# An antibody Fv against an S-layer homology domain-containing protein from Anaerobacillus isosaccharinicus

Target sequence: MNGTDLNQFSPNSFMTRAQMVQILYNAGLYSESSRNTKSSFQDVPNNHWALTAIETMRSERIVNGFQDGTFRLNEPITRAQMAVVLQNVYQKQNR

Starting Fv: VH: EVQLLESGGGLVQPGGSLRLSCAASGFTFSLALMNWVRQAPGKGLEWVSSIRLNGSSTYYADSVKGRFTISRDNSKNTLYLQMNSLRAEDTAVYYCAGFTLLTLTEVWGQGTTVTVSS VL: DIQMTQSPSSLSASVGDRVTITCRSSQRIYHDLNWYQQKPGKAPKLLIFVVDALQSGVPSRFRGSGSETDFTLTISGLQPEDSATYYCQQVFSNQLTFGGGTKVEIK

Co-folded model of the target and the binder:
């Protein structure tokens, strides 16, 4: 295996959950933007740059937090998490 | 292969109309946010119009509002820009651009040239 | 309308240099900023979205930073193929305004 092969197989290693949710928000995947300035998640500060996106996408049922009450802002998004998000987008667009 | 291909550009007199088309292939068009971006000769990029996935939400730059209409036909994988009341300052290369939600990547066409001149 | 001001408008640098381009918005846009690269005669290419997320296939020498109103694109170890014009774009409002561009030339 050479370095070129490794570079070809790590294209999304730097995308965080917060970045992904902000991209979805900027895509307009909501009927109404959340005006709630208070976070639903213990690890998301009320002044975080992605707060509106997180709360809007949560209220639209496109994204979910974890059972421990966290959103995990800076964790890389996994393929499994992305698949769930896209399924939720698909269901919302077809309802 | 992922592609966007614009067509419908040309020479038109001031006050005239043109309809641009952008044919998409190689990706799920219905899950792409679509935009028109133009660039006048020797100038920077100017966002023109955007349309969301279902086509019901459209947005326009102030410079084109009321004269241009963006639309999409997801069954034909095609984006449109109807340009009416054209002015000399609308002269530009018009790019079709799409942001695909399945891969979080952006695709651009090579542009179609619109020249508004008497 | 949110105005986006880029500086410098142009610069000239050598291979291997560290290059910094700034973008300032006329109002708070939080983290809603993209960076584009455009080579002469070609369509623009998305490099970075939401300040610091690199697009797939973009070299790691490109880095974005900033928040609120002040944003920076940094190229560490400039390469010949980086000769291009770079644009920021705000995506906070429904009017997706570009900056005026920064032309980067290789000496």
């Amino acid at each position: 295996m050479n370095g070129t092969d490794l570079n070809q197989f790590s294209p999304n290693s730097f995308m965080t959950r917060a970045q992904m949710v902000q991209i979805l928000y900027n895509a307009g995947l909501y009927s109404e933007s959340s005006r709630n300035t208070k976070s639903s998640f213990q690890d998301v500060p009320n002044n975080h740059w992605a707060l509106t996106a997180i709360e809007t996408m949560r209220s639209e049922r496109i994204v979910n937090g974890f059972q421990d009450g966290t959103f995990r802002l800076n964790e890389p998004i996994t393929r499994a998490q992305m698949a769930v998000v896209l399924q939720n987008v698909y269901q919302k667009q077809n309802r | 292969e992922v592609q966007l291909l614009e067509s419908g550009g040309g020479l038109v007199q001031p006050g005239g109309s043109l309809r641009l088309s952008c044919a998409a292939s190689g990706f799920t068009f219905s899950l792409a946010l679509m935009n028109w971006v133009r660039q006048a000769p020797g100038k920077g990029l100017e966002w023109v119009s955007s349309i969301r996935l279902n086509g019901s939400s459209t947005y326009y730059a102030d410079s084109v509002k009321g004269r241009f209409t963006i639309s999409r036909d997801n069954s034909k994988n095609t984006l449109y820009l109807q340009m009416n009341s054209l002015r000399a300052e609308d002269t530009a290369v018009y790019y079709c651009a799409g942001f695909t939600l399945l891969t979080l990547t952006e695709v651009w066409g090579q542009g179609t040239t619109v020249t508004v001149s008497s | 309308d949110i105005q986006m001001t880029q500086s410098p408008s142009s610069l000239s640098a050598s291979v291997g240099d560290r290059v910094t381009i700034t973008c300032r918005s006329s109002q708070r846009i939080y983290h809603d900023l993209n960076w584009y690269q455009q080579k002469p005669g070609k369509a623009p290419k998305l490099l970075i979205f939401v300040v610091d997320a690199l697009q797939s296939g973009v070299p790691s020498r490109f880095r974005g930073s900033g928040s609120e109103t002040d944003f920076t694109l940094t190229i560490s170890g400039l390469q010949p193929e980086d000769s291009a014009t770079y644009y920021c774009q705000q995506v906070f409002s429904n009017q997706l305004t570009f900056g005026g561009g920064t032309k980067v030339e290789i000496k």

All structures and binding outcomes here are computed predictions, not assay results.

## The rim around N26 and A27

The first variant is H:L33Q + H:T58I. (H: and L: mark the heavy and light chains, target residues have no prefix, and numbering is sequential along each chain.) H:L33 rests against A27, while H:T58 makes no lasting target contact. The pair is superior by the score and becomes the reference, the best design so far. H:Q33 only grazes N26 and A27, H:I58 stays off the target, and H:R52 loses a hydrogen bond to the G28 backbone. These contacts do not explain the gain.

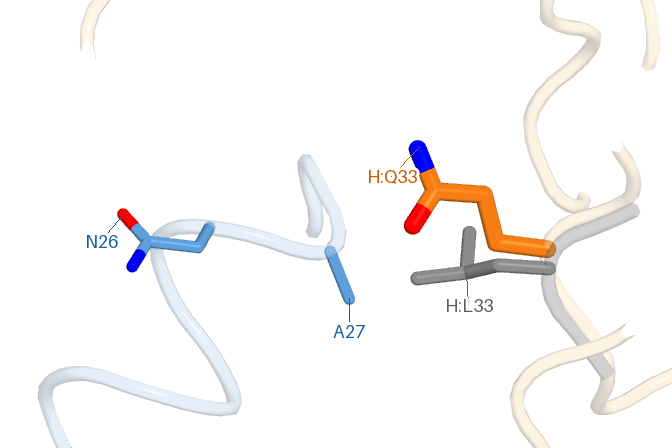
H:L33Q beside N26 and A27, with the old side chain gray, the new one orange and target residues blue. In every panel, a dashed line is a polar contact in that particular model; the discussion ignores those that don't recur across predictions.

L:H31F + L:V91L alters a histidine lying against W49 and a valine brushing N26. It is predicted to weaken binding and is dropped. Both new residues keep those contacts, but the pose shifts. H:R52 and H:L53 gain hydrogen bonds to the target backbone, while the light chain loses contacts with Q19 and Q22. The added bulk may displace the light chain.

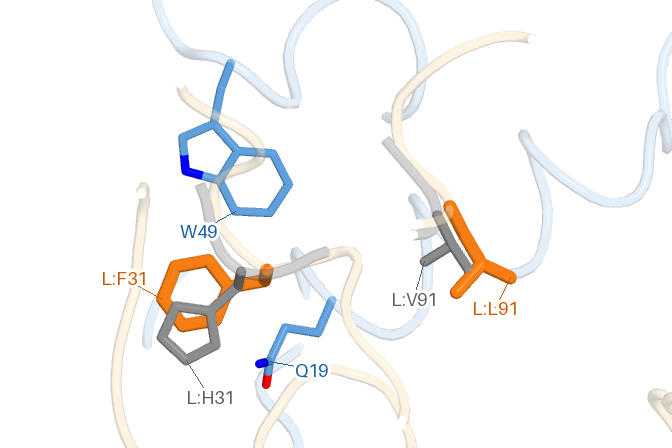
L:H31F + L:V91L with Q19 and W49, the old binder superimposed on the new pose.

## The hydrophobic patch and its borders

H:L101V shortens a CDR-H3 side chain that touches L29. Predicted binding strengthens, and this becomes the reference. The valine reaches both L24 and L29, and H:F99 now meets A27. A compact, β-branched residue probably seats the loop better among these nonpolar groups.

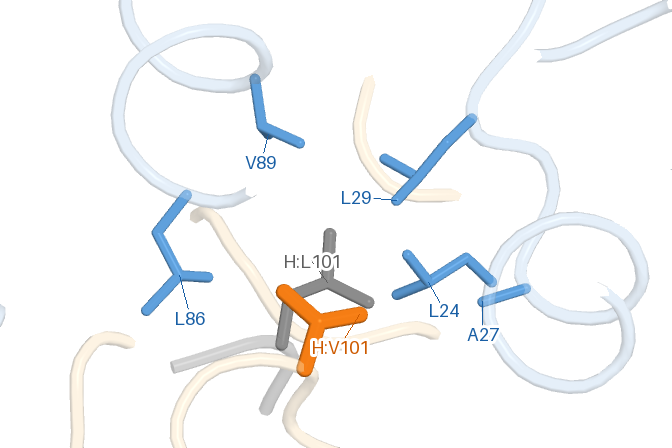
H:L101V among L24, A27, L29, L86 and V89.

H:S57N changes a CDR-H2 serine with no stable target contact. The variant is level by the score, so the serine stays. Asparagine finds no partner either, which likely explains the indifference.

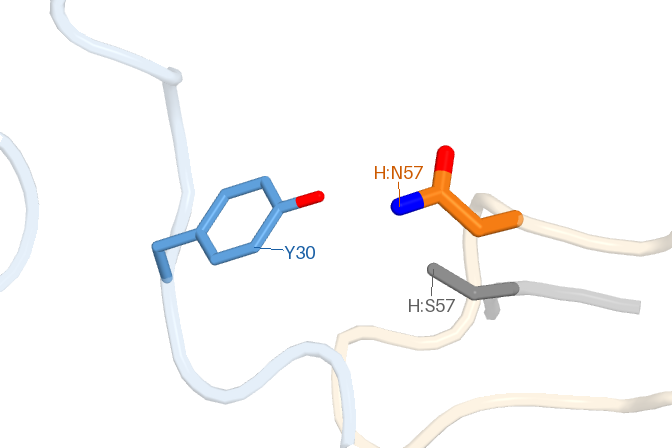
H:S57N near Y30.

In L:F49K + L:D52L, the original framework phenylalanine lies against I23 and the aspartate hydrogen-bonds to Q19. The result is inferior by the score and is discarded. Lysine still contacts I23, but leucine cannot form the hydrogen bond, and L:A53 also loses Q19. Either the missing bond or a charge beside nonpolar I23 could be responsible.

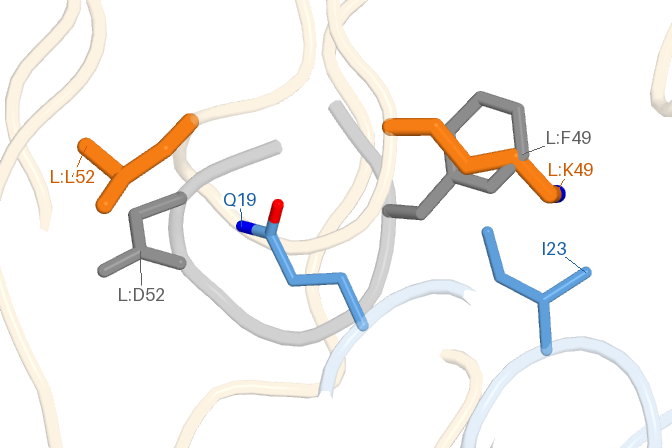
L:F49K + L:D52L with Q19 and I23.

## The Y30 loop and the flanks of the site

H:R52A + L:Q95L replaces an arginine that lies against G28 and hydrogen-bonds to Y30, along with a glutamine that sits off the target. A large weakening of binding is predicted, and neither change is kept. Neither new residue holds a target contact. Losing the arginine's interactions is the visible cost, although this pair alone cannot assign the blame.

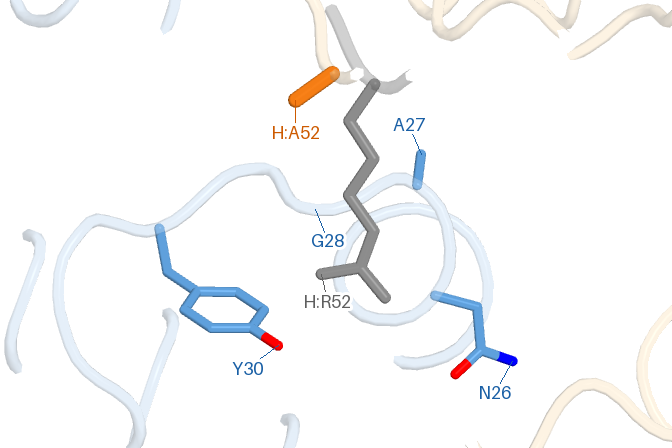
H:R52A with N26, A27, G28 and Y30.

H:T28I + L:L54S changes two peripheral residues: the threonine grazes D5 and Y90, and the leucine grazes N12. Predicted binding is essentially unchanged, and the reference stands. Isoleucine makes no lasting contact, while serine still brushes N12. Such light touches probably contribute little.

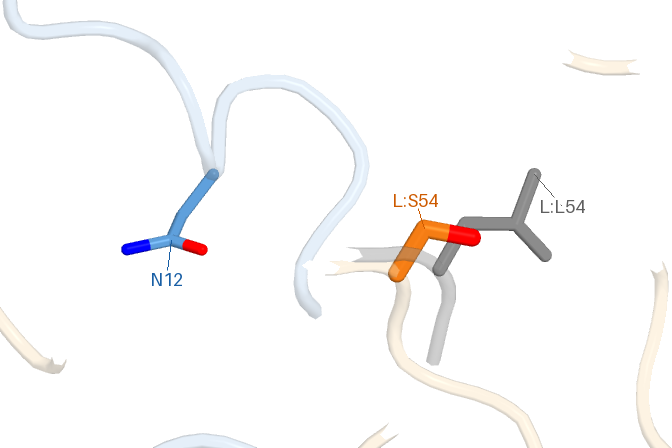
L:L54S beside N12.

H:V101N + H:L102M replaces the valine against L24 and L29 and the leucine against Y90. By the score it is inferior, and it is set aside. Asparagine contacts L86 instead, and methionine only skims L6 and L86. A polar amide among hydrophobic residues is plausibly costly, but so is losing Y90.

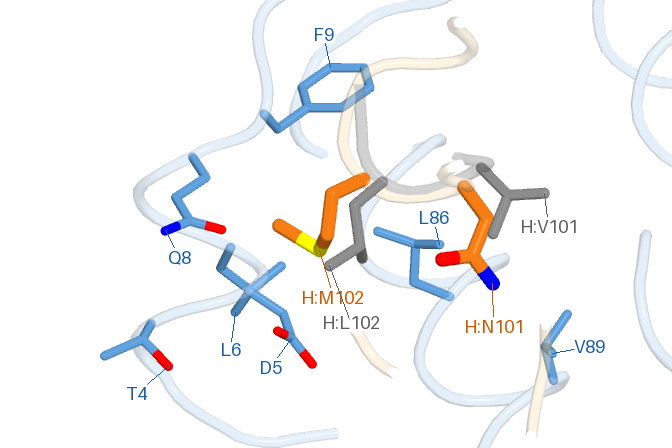
H:V101N + H:L102M with L6, L86, V89 and nearby target residues.

H:R52A on its own again changes the residue that engages G28 and Y30. It is predicted to weaken binding, so arginine stays. Alanine reaches neither partner, which supports a role for the long hydrogen-bond donor. The loss is smaller than with L:Q95L included, suggesting that the light-chain change added a cost that target contacts do not reveal.

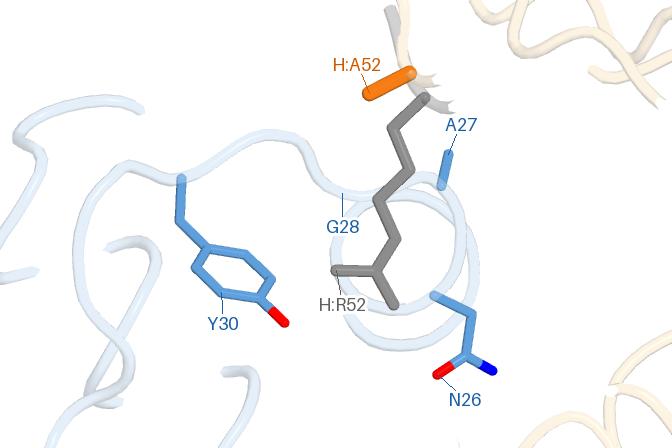
H:R52A alone, with N26, A27, G28 and Y30.

H:T103V + L:L54D alters residues that lightly touch Q8 and N12, respectively. This variant is far inferior by the score and is rejected. Yet it gains contacts: valine meets D5 and Q8, aspartate hydrogen-bonds to S13, and the L:V58 backbone bonds to N12. The contacts do not account for the loss, though stripping water from the new carboxylate could cost more than its bond returns.

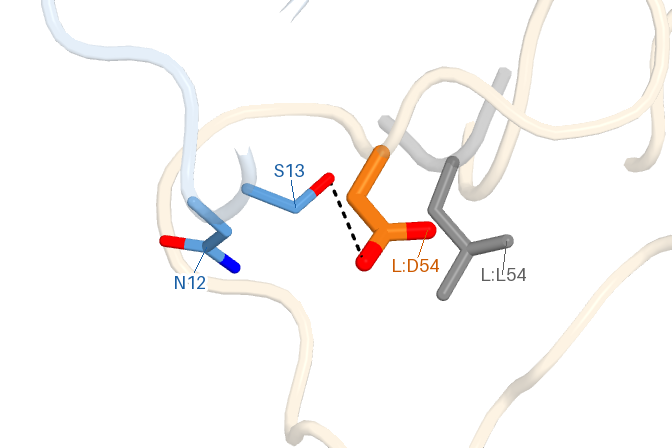
L:L54D with N12 and S13.

H:L53W enlarges a leucine resting on A27 and L29. The prediction shows no real change in binding, and leucine is retained. Tryptophan keeps L29 and hydrogen-bonds to the G28 backbone, while H:R52 settles against Y30. These gains may simply offset the lost A27 contact.

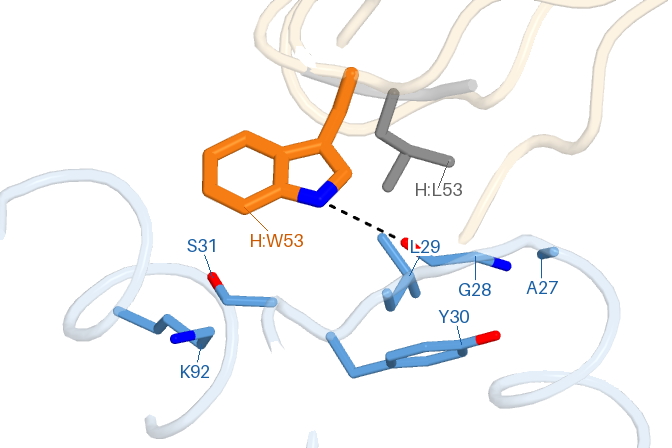
H:L53W with A27, G28, L29, Y30, S31 and K92.

## The surface around M15 and L86

H:V101I + H:L104M changes the valine on L24 and L29 and a leucine that contacts M15. The pair is predicted to strengthen binding and becomes the reference. Isoleucine adds L86 and V89, while methionine spans M15, M20, I23, L24 and M82. Elsewhere, H:T28 hydrogen-bonds to D5, and H:L102 forms a backbone bond with S10. Fuller coverage of the hydrophobic patch is the likely reason, with flexible methionine fitting between several neighbors.

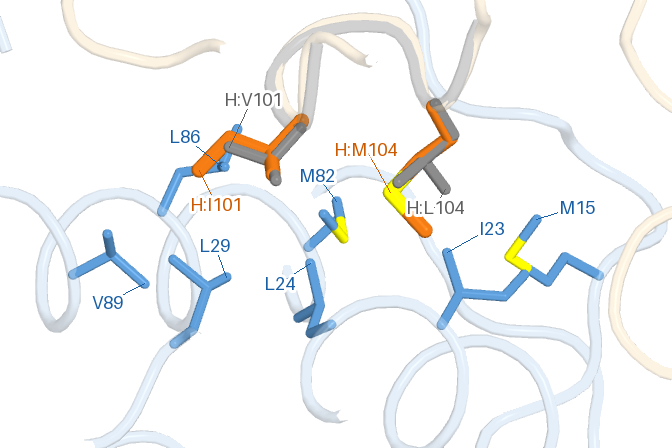
H:V101I + H:L104M with M15, I23, L24, L29, M82, L86 and V89.

L:A53H replaces an alanine tucked against Q19. Predicted binding weakens sharply, and alanine stays. Histidine contacts F14 and M15 instead, while H:M104 loses M20 and L24 and H:F99 loses A27. The ring probably wedges the light chain outward, loosening CDR-H3 as well.

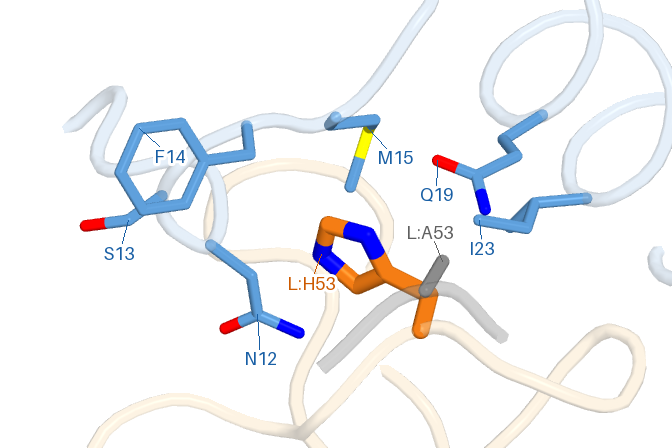
L:A53H with F14, M15, Q19, I23 and nearby target residues.

## CDR-H1 and the neighboring CDR-H3

In H:F27S + H:T28N, the original phenylalanine brushes Q8, and the threonine lies against D5 and hydrogen-bonds to D5 and Q8. The variant is superior by the score and becomes the reference. Neither new residue holds a target contact, and the pose shifts. H:F29 gains Y90 and H:A32 gains L29, while H:L53 leaves L29 and H:L102 releases Q8 and S10. Trading polar contacts near the target's N-terminus for nonpolar packing may be the benefit, but neither change can be credited alone.

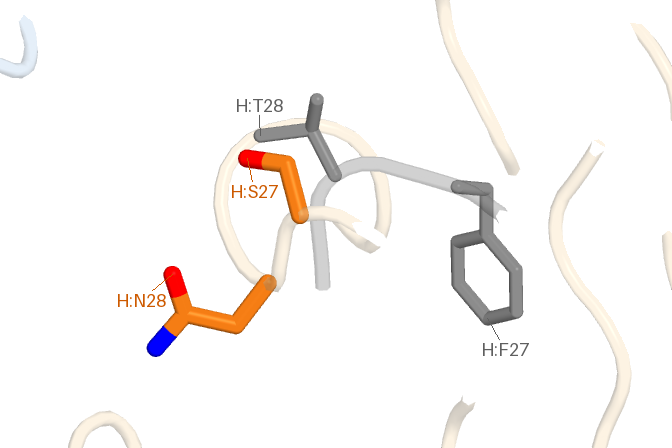
H:F27S + H:T28N, with the old binder superimposed on the new pose and no target residue near enough to draw.

H:I101V trims the isoleucine, which now contacts L86 and V89. The score is about even, so isoleucine remains. Valine keeps both partners and also touches L24, so either β-branched residue appears adequate. This hints that H:M104 supplied much of the earlier paired gain, although the pose has since changed.

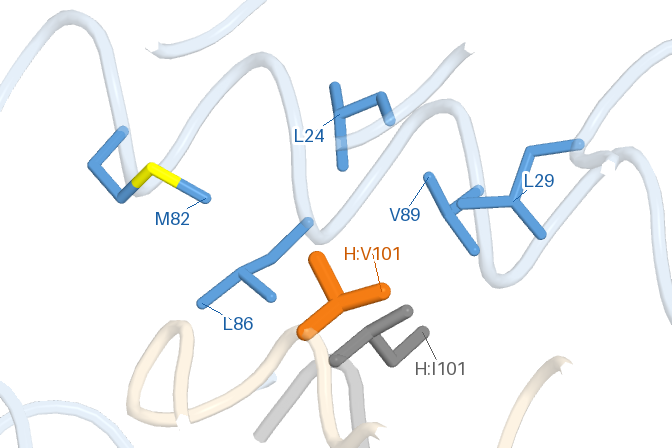
H:I101V among L24, L29, M82, L86 and V89.

## The edges near W49 and N12

L:H31M + L:Q55I changes the histidine on W49 and a glutamine with no stable target contact. It is inferior by the score and is not kept. Methionine still meets W49, as L:V50 now does, and isoleucine stays off the target. The contacts offer no clear explanation. Both variants replacing L:H31 fare worse, but each carries a second change.

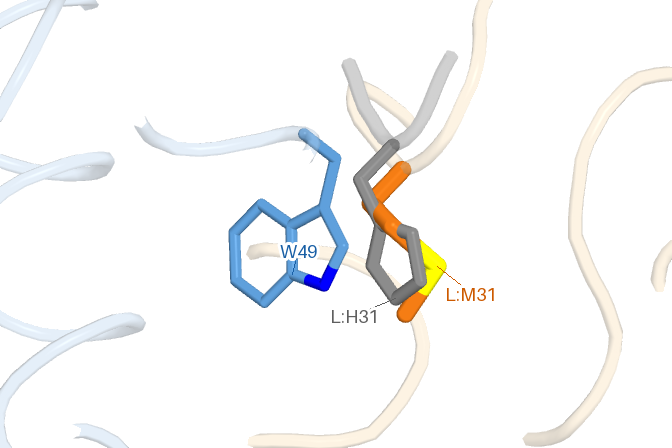
L:H31M beside W49.

H:T103Y + L:L54V replaces a threonine now clear of the target and a leucine grazing S13. Predicted binding stays about the same, and the reference is unchanged. Tyrosine finds no partner. The L:V54 backbone hydrogen-bonds to N12 and H:Q33 forms a backbone bond with A27, but H:F29 loses Y90. These effects may cancel.

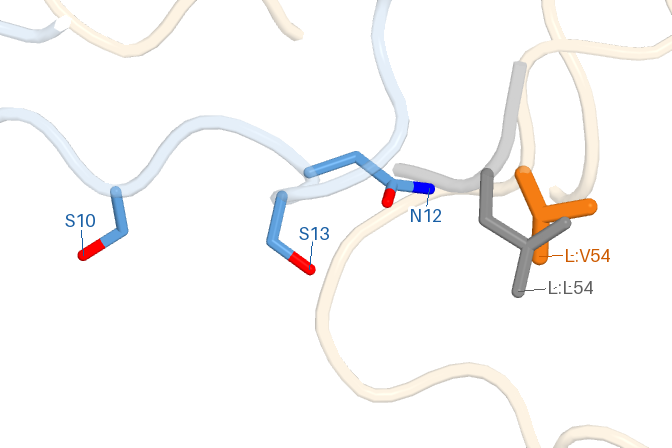
L:L54V with S10, N12 and S13.

## What the predictions favor

The best design carries H:F27S + H:T28N + H:L33Q + H:T58I + H:L101I + H:L104M, with the light chain unchanged. It is far superior to the start by the score, and its interface is predicted with confidence.

Final Fv: VH: EVQLLESGGGLVQPGGSLRLSCAASGSNFSLAQMNWVRQAPGKGLEWVSSIRLNGSSIYYADSVKGRFTISRDNSKNTLYLQMNSLRAEDTAVYYCAGFTILTMTEVWGQGTTVTVSS VL: DIQMTQSPSSLSASVGDRVTITCRSSQRIYHDLNWYQQKPGKAPKLLIFVVDALQSGVPSRFRGSGSETDFTLTISGLQPEDSATYYCQQVFSNQLTFGGGTKVEIK

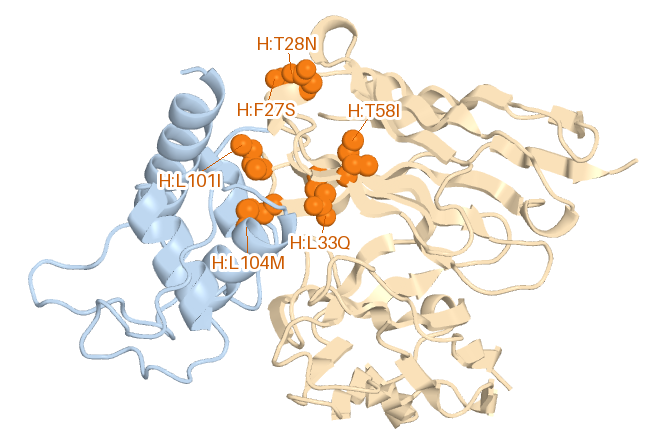
The final complex, with the target pale blue, the binder pale orange and side chains that differ from the start as orange spheres.

The predictions favor a nonpolar CDR-H3 over the target's hydrophobic patch. H:F99 covers I23 and A27, isoleucine or valine at H:101 meets L86 and V89, and methionine at H:104 spans M15, M20, I23, L24 and M82. Beside them, H:F29 rests on Y90 and Q93, and H:A32 on A27 and L29.

Around this patch, the favored design keeps hydrogen-bonding side chains: H:R52 for Y30, L:D32 for Q22 and N26, and L:D52 for Q19. It also keeps L:F49 and L:V50 against I23, L:H31 against W49, and a small residue at L:53.

The clearest things to avoid are truncating H:R52 and placing a bulky ring at L:53. Paired changes also caution against a polar residue at H:101, a charge at L:49 or L:54, and replacing L:H31 or L:D52. Extra contacts along the target's D5 to S13 stretch bring no consistent predicted benefit, so close packing on the helices appears the better priority.